Mutations in an antibody Fv directed at UPF0102 protein CH330_03740

The binder covers a largely helical surface of UPF0102 protein CH330_03740, from Bacteria division WOR-3, along with adjoining loops and a little strand. The patch is rich in arginine and also carries other polar and aliphatic side chains. All structures and binding effects here are computed, and none of these binders has been made or assayed.

Target sequence: MNRKAVGQKGEQLACDFLKEKGYRILDRNHRSRLGEIDIVCNDSGAIVFVEVKTRTSNRFGLPAESVGPQKQKRLRRLAQEYLITHQLEQCDVRFDVLSIMLSSEPPAIEHIYGAF

Starting Fv: VH: EVQLQQSGPELVKPGASVKISCKTSGYTFRGGTSYWVKQSLGKSLEWIGGNLHGVNDITYKQFFKGKATLTVDKSSSTAYMELRSLTSEDSAVYYCARLVQLPDSDIYFWGQGTSVTVSS VL: DIVMTQSQKFMSTSVGDRVSVTCKSSQNVDKLLAWYQQKPGQSPKALIYSATNRASGVPDHFTGSGSGTDFTLTISNVQSADLAEYFCQQEYDDIYTFGGGTKLEIK

The two are predicted to dock like this:
């Protein structure tokens, strides 16, 4: 499975996982001049921006569980653009990370609530 | 028509603090970025810090950490910058700015500037 | 912090000429660069955002170009009203640093 197919499978698993938790998916692969958001969803009125980290092997370590400081700042700016564009400025906002290990059976998913 | 109205000039003594206001009018505050810029006489623009209002994220340039404090009152659409422990090197014009980034455009608003003069 | 360098502090030109103001960043900033005009005694006004896009109401004779580390503001058919100082600013990082400025003098 190439990197693109791995990423696509990971994002689908992430969406399925979030739906199982009762989240409503609002957008996938949102792109703008400021960057890209993997998943935007609603959790009981809060708008949640989700970064998906996918790996096919744990031989040389675990999936990256943190988003670097520079990407965090870009995601925050991109989230702000999203909220303005969709008239969601009054909603609570949260940033989550889903870490997905595809080598597990079933795939191991770690949900980091409010990761940053 | 959107306008940023800054508080008036300040003449202060060394060691004092000053709090500059920047009120947005003609547009209900909806988010975006507020940031502050220092310009000493005949010099370049120095970015001080900014607030991403939609996600409540504040960042300061290293030099201004401890010198400047940024706050916002969303109900009055007013951003504030407090400068403390003033010295003559803090004498400058201070601008507030708003940046609203949309998918197809960036929109900029600038205040008229607030002169701060620190004299002994 | 990302350092923005405008190597020319002063430029002198004549009405009708074409002038290029340059800006170089210390690291890649993609196209996340703005150009500002500041006339004497006035606040800065945005001319260009995202390196190449004119801000609302900005005349067609201002053109931005470049990406990565090298950026240019071109003023074609210079007019007397273009007497100003011009600044670049990167918006790539969360510390939005300015260039040192270029003063354009019209003869």
């Amino acid at each position: 499975m190439n990197r693109k197919a791995v990423g696509q499978k990971g994002e689908q698993l992430a969406c399925d996982f979030l739906k199982e938790k009762g989240y409503r998916i609002l957008d996938r692969n949102h792109r703008s001049r400021l960057g890209e958001i993997d998943i935007v969803c609603n959790d009981s009125g809060a708008i949640v921006f989700v970064e998906v980290k996918t790996r096919t092997s744990n031989r040389f370590g675990l999936p990256a569980e943190s988003v670097g400081p520079q990407k965090q700042k870009r995601l925050r700016r991109l989230a702000q653009e999203y909220l303005i564009t969709h008239q969601l400025e009054q909603c609570d906002v949260r940033f989550d990370v889903l870490s997905i290990m595809l080598s597990s059976e079933p795939p191991a998913i770690e949900h980091i609530y409010g990761a940053f | 028509e959107v306008q940023l109205q800054q508080s008036g000039p300040e003449l202060v003594k060394p060691g004092a603090s000053v709090k500059i206001s920047c009120k947005t009018s003609g547009y209900t505050f909806r988010g975006g970025t507020s940031y502050w810029v220092k310009q000493s006489l005949g010099k370049s623009l120095e970015w001080i810090g900014g607030n991403l209002h939609g996600v409540n994220d504040i960042t300061y340039k290293q030099f201004f950490k401890g010198k400047a404090t940024l706050t916002v009152d969303k109900s009055s659409s007013t951003a504030y910058m407090e400068l403390r422990s003033l010295t003559s090197e803090d004498s400058a014009v201070y601008y507030c700015a708003r940046l609203v980034q949309l998918p197809d455009s960036d929109i900029y608003f600038w205040g008229q500037g607030t002169s701060v003069t620190v004299s002994s | 912090d990302i350092v923005m360098t405008q190597s020319q502090k002063f430029m002198s030109t004549s009405v009708g000429d074409r002038v290029s103001v340059t800006c170089k960043s210390s690291q890649n900033v993609d196209k996340l660069l703005a150009w500002y005009q500041q006339k004497p005694g006035q606040s800065p006004k945005a001319l260009i955002y995202s390196a190449t896009n004119r801000a609302s109401g900005v005349p067609d004779h201002f053109t931005g170009s470049g990406s990565g580390t090298d950026f240019t503001l071109t003023i074609s058919n210079v007019q007397s009203a273009d007497l100003a100082e011009y600044f670049c600013q990167q918006e790539y990082d969360d510390i939005y640093t300015f260039g040192g400025g270029t003063k354009l003098e019209i003869k």

Binder residues carry the prefix H: for the heavy chain or L: for the light chain, and target residues have no prefix. Numbering is sequential along each chain. Each trial is compared with the parent sequence, the best design up to that point.

Trial 1 combines H:p.Gly31Ala in CDR-H1 with L:p.Tyr96Arg in CDR-L3. The original residues only graze Ile84 and Arg77, respectively. Predicted binding is weaker, and both mutations are dropped. H:Ala31 rests against Ile84 and Glu89, and L:Tyr49 gains contact with Arg33, but L:Arg96 places a positive charge beside Arg77. Repulsion may outweigh the added packing, although the two mutations are not tested separately.

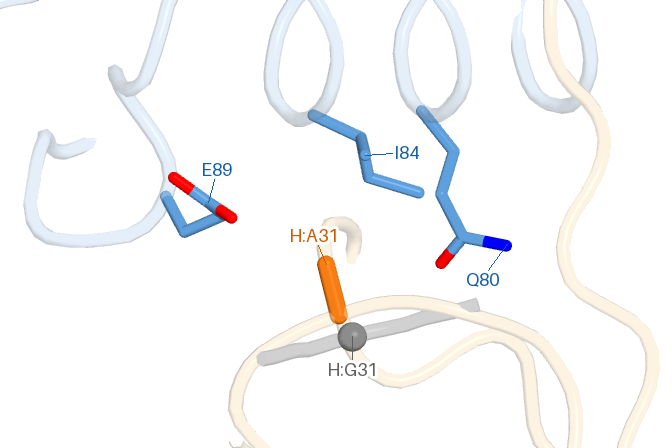
H:p.Gly31Ala with Gln80, Ile84 and Glu89; close-ups show the old side chain in gray, the new one in orange and target residues in blue. In every panel, a dashed line is a polar contact in that particular model; the text goes by what most predictions agree on, which may be fewer bonds.

Trial 2 makes H:p.Asp106Ala in CDR-H3, where the aspartate forms a salt bridge with Arg33. The variant is a far poorer predicted binder, so the aspartate stays. No reliable bound arrangement emerges. Alanine cannot pair with an arginine's charge, which suggests that the salt bridge helps anchor this loop.

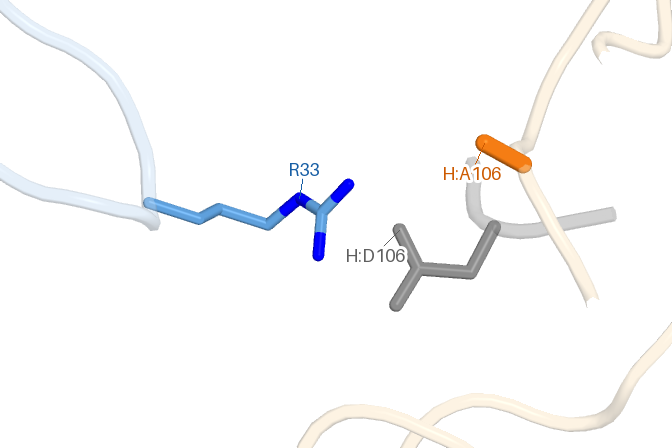
H:p.Asp106Ala beside Arg33, overlaid on the pose of the parent sequence.

Trial 3 introduces H:p.His53Leu in CDR-H2, at a residue whose backbone hydrogen-bonds to Gln80. Predicted binding is much weaker, and the parent sequence is retained. The variant cannot be placed on the target with confidence. Leucine offers the same backbone groups, so the known contact does not explain the loss.

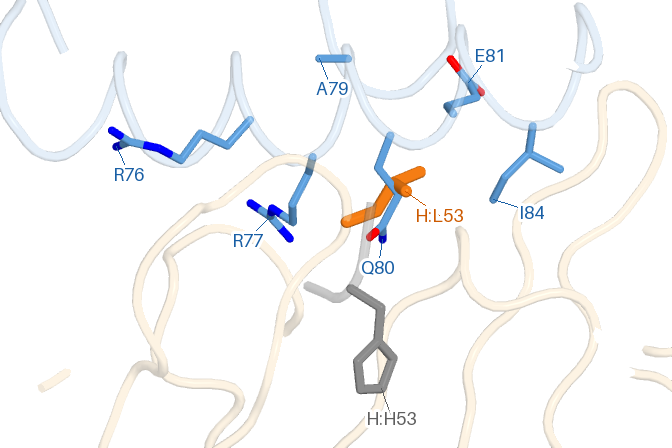
H:p.His53Leu overlaid on the pose of the parent sequence, with Arg76, Arg77, Ala79, Gln80, Glu81 and Ile84.

Trial 4 tests H:p.Gln101Leu in CDR-H3, where the glutamine lies against Leu34. This gives a much poorer predicted binder and is set aside. Its position on the target is uncertain. The cause is also unclear, since leucine would ordinarily suit a hydrophobic neighbor.

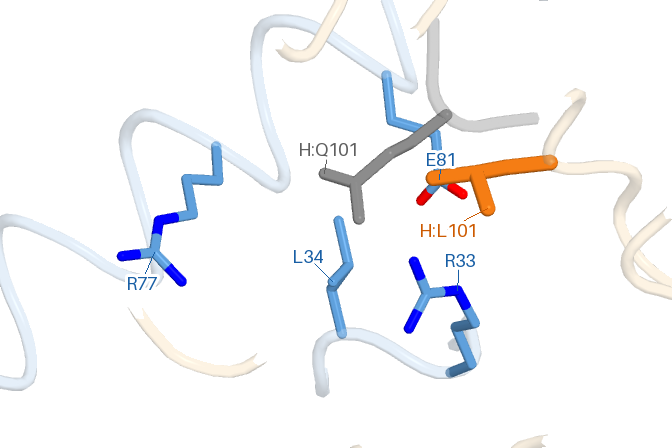
H:p.Gln101Leu with Arg33, Leu34, Arg77 and Glu81.

Trial 5 makes H:p.Gly54Ala in CDR-H2, where the glycine backbone hydrogen-bonds to Gln80. Predicted binding is stronger, and the mutation enters the parent sequence. Alanine keeps the hydrogen bond and adds packing against Gln80. Its methyl group probably fills a little spare room and may also make the loop less flexible.

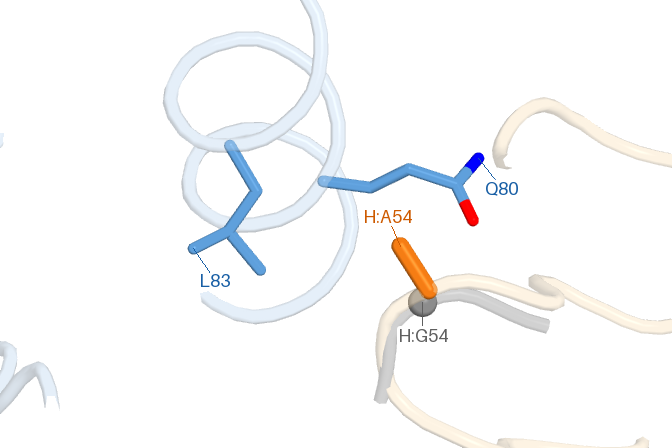
H:p.Gly54Ala with Gln80 and Leu83.

Trial 6 pairs H:p.Gly31Pro with H:p.Gln101Leu. The glycine brushes Ile84 and Glu89, while the glutamine contacts Leu34. Predicted binding is essentially unchanged, and neither mutation is kept. H:Pro31 settles against Glu89, and H:Leu101 maintains contact with Leu34. The large loss in trial 4 thus appears to depend on context, with H:Ala54 or H:Pro31 possibly making the leucine tolerable.

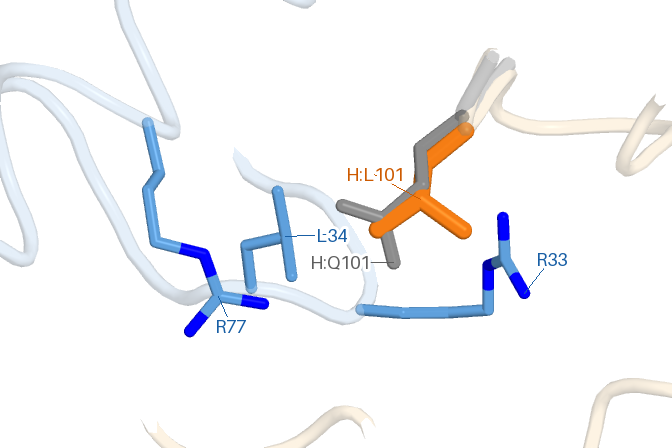
H:p.Gln101Leu with Arg33, Leu34 and Arg77.

Trial 7 joins H:p.Gly32Arg in CDR-H1 with H:p.Gln101Asn. The glycine makes a backbone hydrogen bond to Gln80, and the glutamine sits against Leu34. The result is a far poorer predicted binder, which is discarded. No dependable complex is obtained. Arginine might crowd the area around Gln80, or the shorter asparagine might fall short of Leu34, but their effects cannot be separated.

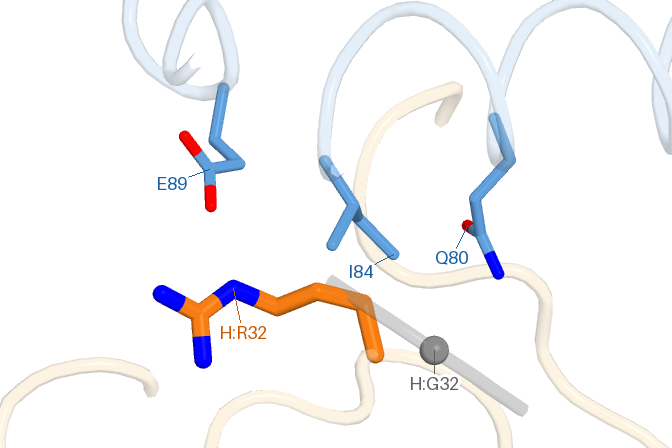
H:p.Gly32Arg with Gln80, Ile84 and Glu89.

Trial 8 combines H:p.Leu102Gln in CDR-H3 with L:p.Glu91Tyr in CDR-L3. The old residues make backbone hydrogen bonds to Arg33 and Arg77, respectively. Predicted binding is far weaker, and the parent sequence stands. The binding geometry is unresolved. Losing a hydrophobic side chain, or an acid near this basic surface, could each contribute.

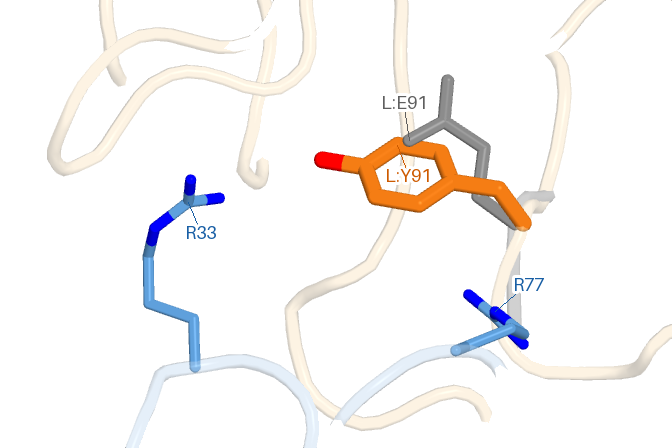
L:p.Glu91Tyr overlaid on the pose of the parent sequence, with Arg33 and Arg77.

Trial 9 introduces H:p.Ser105Asp in CDR-H3 and L:p.Asp93Tyr in CDR-L3. The serine hydrogen-bonds through its backbone to Arg33, and the aspartate does likewise to Arg77. The pair yields a better predicted binder, and both are carried forward. H:Asp105 preserves its bond, whereas L:Tyr93 trades the Arg77 bond for packing against Gln70. Added negative charge near Arg33, the new aromatic contact, or both may be responsible.

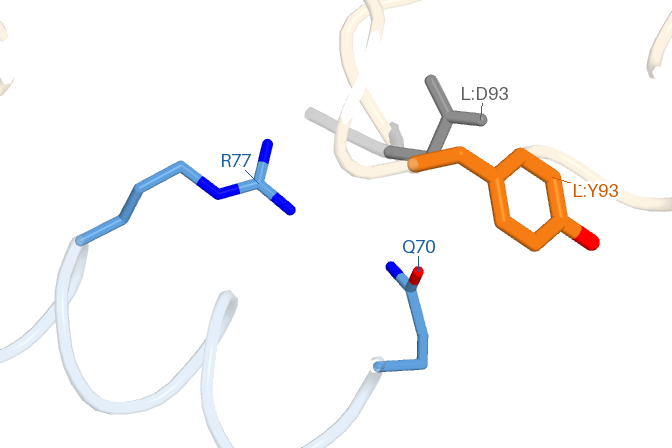
L:p.Asp93Tyr with Gln70 and Arg77.

Trial 10 tests H:p.His53Leu together with L:p.Tyr96Phe. The histidine backbone bonds to Gln80, and the tyrosine now both hydrogen-bonds to Arg77 and lies against it. Predicted binding is stronger, making this the new parent sequence. H:Leu53 keeps the backbone bond, L:Phe96 keeps the packing without the hydroxyl, and H:Leu102 gains contact with Ile84. The hydroxyl therefore seems dispensable. Given trial 3, the effect of H:Leu53 probably depends on other mutations, perhaps the adjacent H:Ala54, and neither new residue can be credited alone.

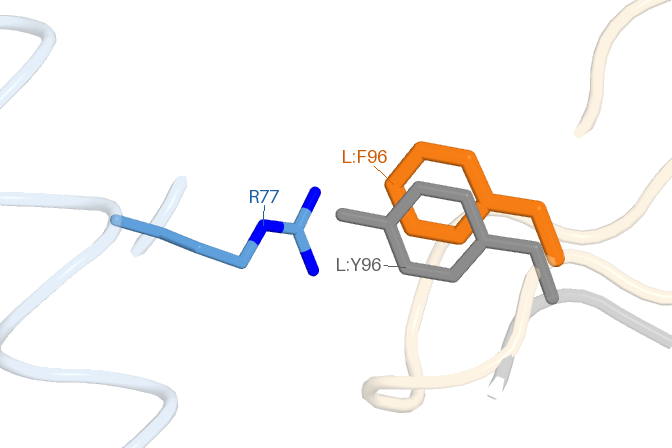
L:p.Tyr96Phe beside Arg77.

Trial 11 makes L:p.Tyr49Phe at a framework position resting against Arg33. Predicted binding is about the same, so tyrosine remains. Phenylalanine makes the same contact, suggesting that the ring matters more here than the hydroxyl.

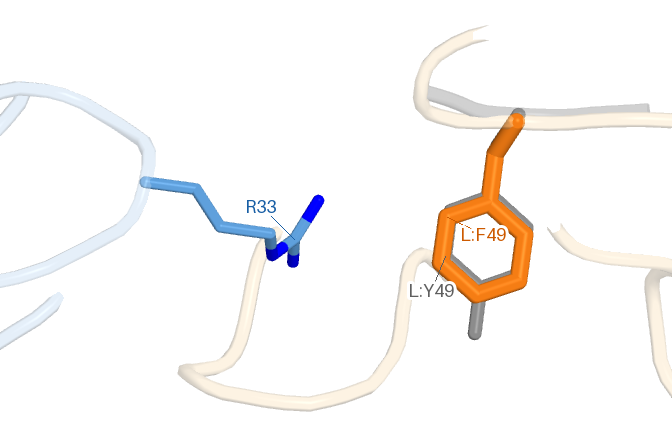
L:p.Tyr49Phe beside Arg33.

Trial 12 pairs H:p.Asp104Glu in CDR-H3 with L:p.Glu91Asp. The heavy-chain aspartate skims Arg33, and the light-chain glutamate has a backbone bond to Arg77. The variant is a comparable predicted binder and is not adopted. H:Glu104 stays peripheral, while L:Asp91 keeps the bond and adds a salt bridge to Arg77. That gain may be offset elsewhere, as H:Leu52 loses its packing against Gln80 and L:Tyr92 its backbone bond to Arg77.

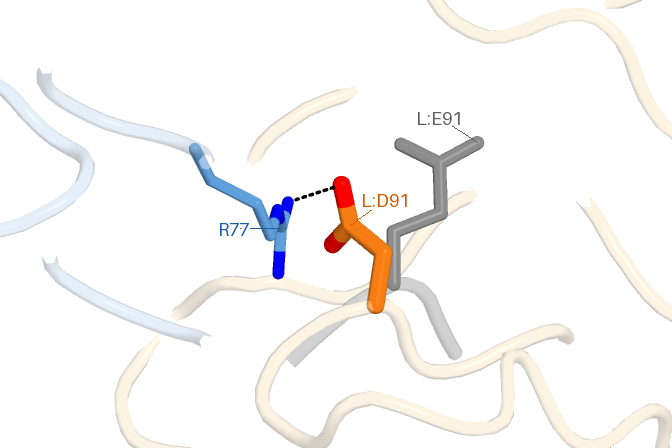
L:p.Glu91Asp beside Arg77.

Trial 13 introduces H:p.Leu52Asn in CDR-H2, where leucine nestles against Arg76, Arg77 and Gln80. Predicted binding is weaker, and leucine is retained. Asparagine still touches Gln80 and hydrogen-bonds to it and to the Arg76 backbone, while H:Val55 gains contacts with Val93 and Phe95. These additions apparently do not repay the lost packing along the two arginines and the cost of removing an amide from water.

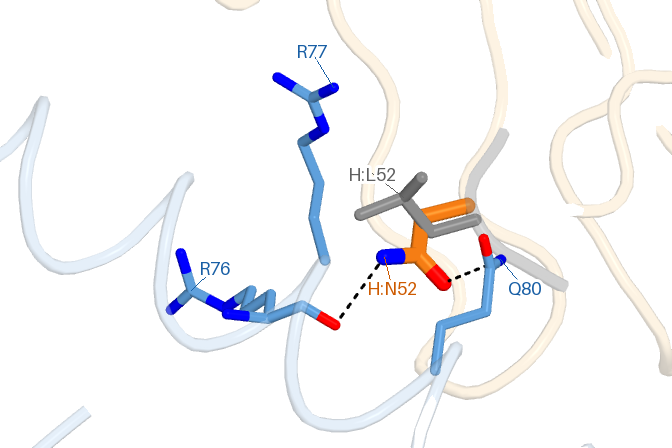
H:p.Leu52Asn with Arg76, Arg77 and Gln80.

Trial 14 tests H:p.Tyr27Arg in CDR-H1, where tyrosine has only a glancing contact with Ile84. There is no appreciable change in predicted binding, and the mutation is left out. Arginine finds no consistent partner on the target, as might be expected at the rim of the interface.

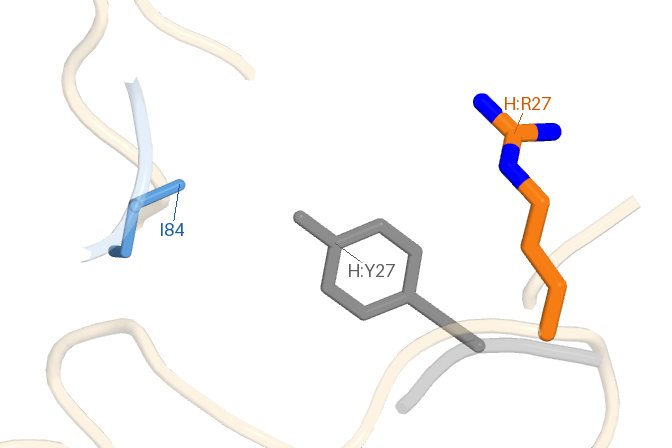
H:p.Tyr27Arg with Ile84.

Trial 15 combines H:p.Asp57Leu in CDR-H2 with L:p.Glu91Tyr. The aspartate forms salt bridges with Lys73 and Arg76 and packs against the latter, while the glutamate backbone bonds to Arg77. This is a poorer predicted binder, and neither mutation is kept. H:Leu57 retains only the packing, and L:Tyr91 retains the backbone bond. Elsewhere, H:Val55 meets Gln80 and L:Asp94 forms a salt bridge with Lys73, but H:Thr59 loses its bond to Lys73, and L:Leu32 and L:Tyr49 lose their packing against Leu34 and Arg33, respectively. Removing two acids opposite a basic surface is a plausible cause, though the share of each is unknown.

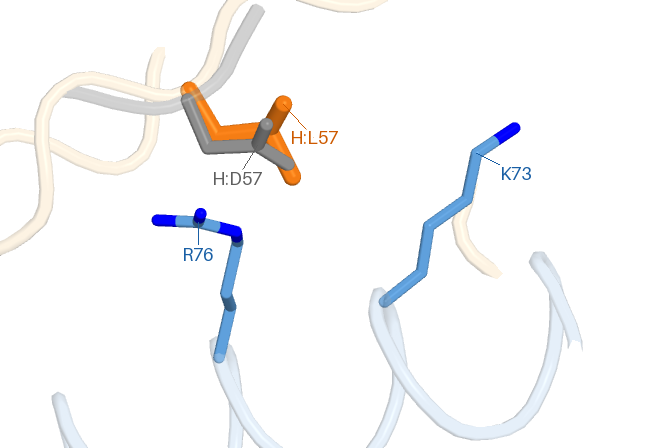
H:p.Asp57Leu with Lys73 and Arg76.

The best design overall comes from trial 10 and is a far better predicted binder than the starting Fv, with a confidently modelled interface. It carries H:p.His53Leu, H:p.Gly54Ala, H:p.Ser105Asp, L:p.Asp93Tyr and L:p.Tyr96Phe.

Final Fv: VH: EVQLQQSGPELVKPGASVKISCKTSGYTFRGGTSYWVKQSLGKSLEWIGGNLLAVNDITYKQFFKGKATLTVDKSSSTAYMELRSLTSEDSAVYYCARLVQLPDDDIYFWGQGTSVTVSS VL: DIVMTQSQKFMSTSVGDRVSVTCKSSQNVDKLLAWYQQKPGQSPKALIYSATNRASGVPDHFTGSGSGTDFTLTISNVQSADLAEYFCQQEYYDIFTFGGGTKLEIK

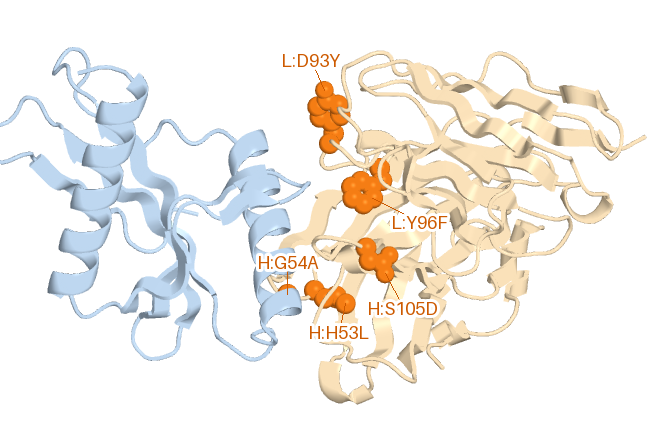
The final complex, with the target in pale blue, the binder in pale orange and side chains that differ from the start as orange spheres.

The predictions favor a binder organized around Gln80, Arg33 and the basic helix face. Gln80 is held by hydrogen bonds from H:Gly32, H:Thr33, H:Leu53 and H:Ala54, with alanine preferred to glycine at the last position. Acidic side chains suit H:Asp106, opposite Arg33, and probably H:Asp57, opposite Lys73 and Arg76. The arginines also accept nonpolar packing, from aliphatic H:Leu52 and the rings of L:Tyr49, L:Tyr92 and L:Phe96, while H:Leu102 covers Ile84. The predictions argue against removing the acid at H:Asp106 or exchanging H:Leu52 for a small polar residue. Less certainly, because the evidence comes from paired mutations, they disfavor positive charge beside Arg77, bulk at H:Gly32, polarity at H:Leu102 and loss of the acids at H:Asp57 and L:Glu91. Extra hydrogen bonds or salt bridges do not by themselves ensure stronger predicted binding, and a mutation disfavored in one sequence may be acceptable in another.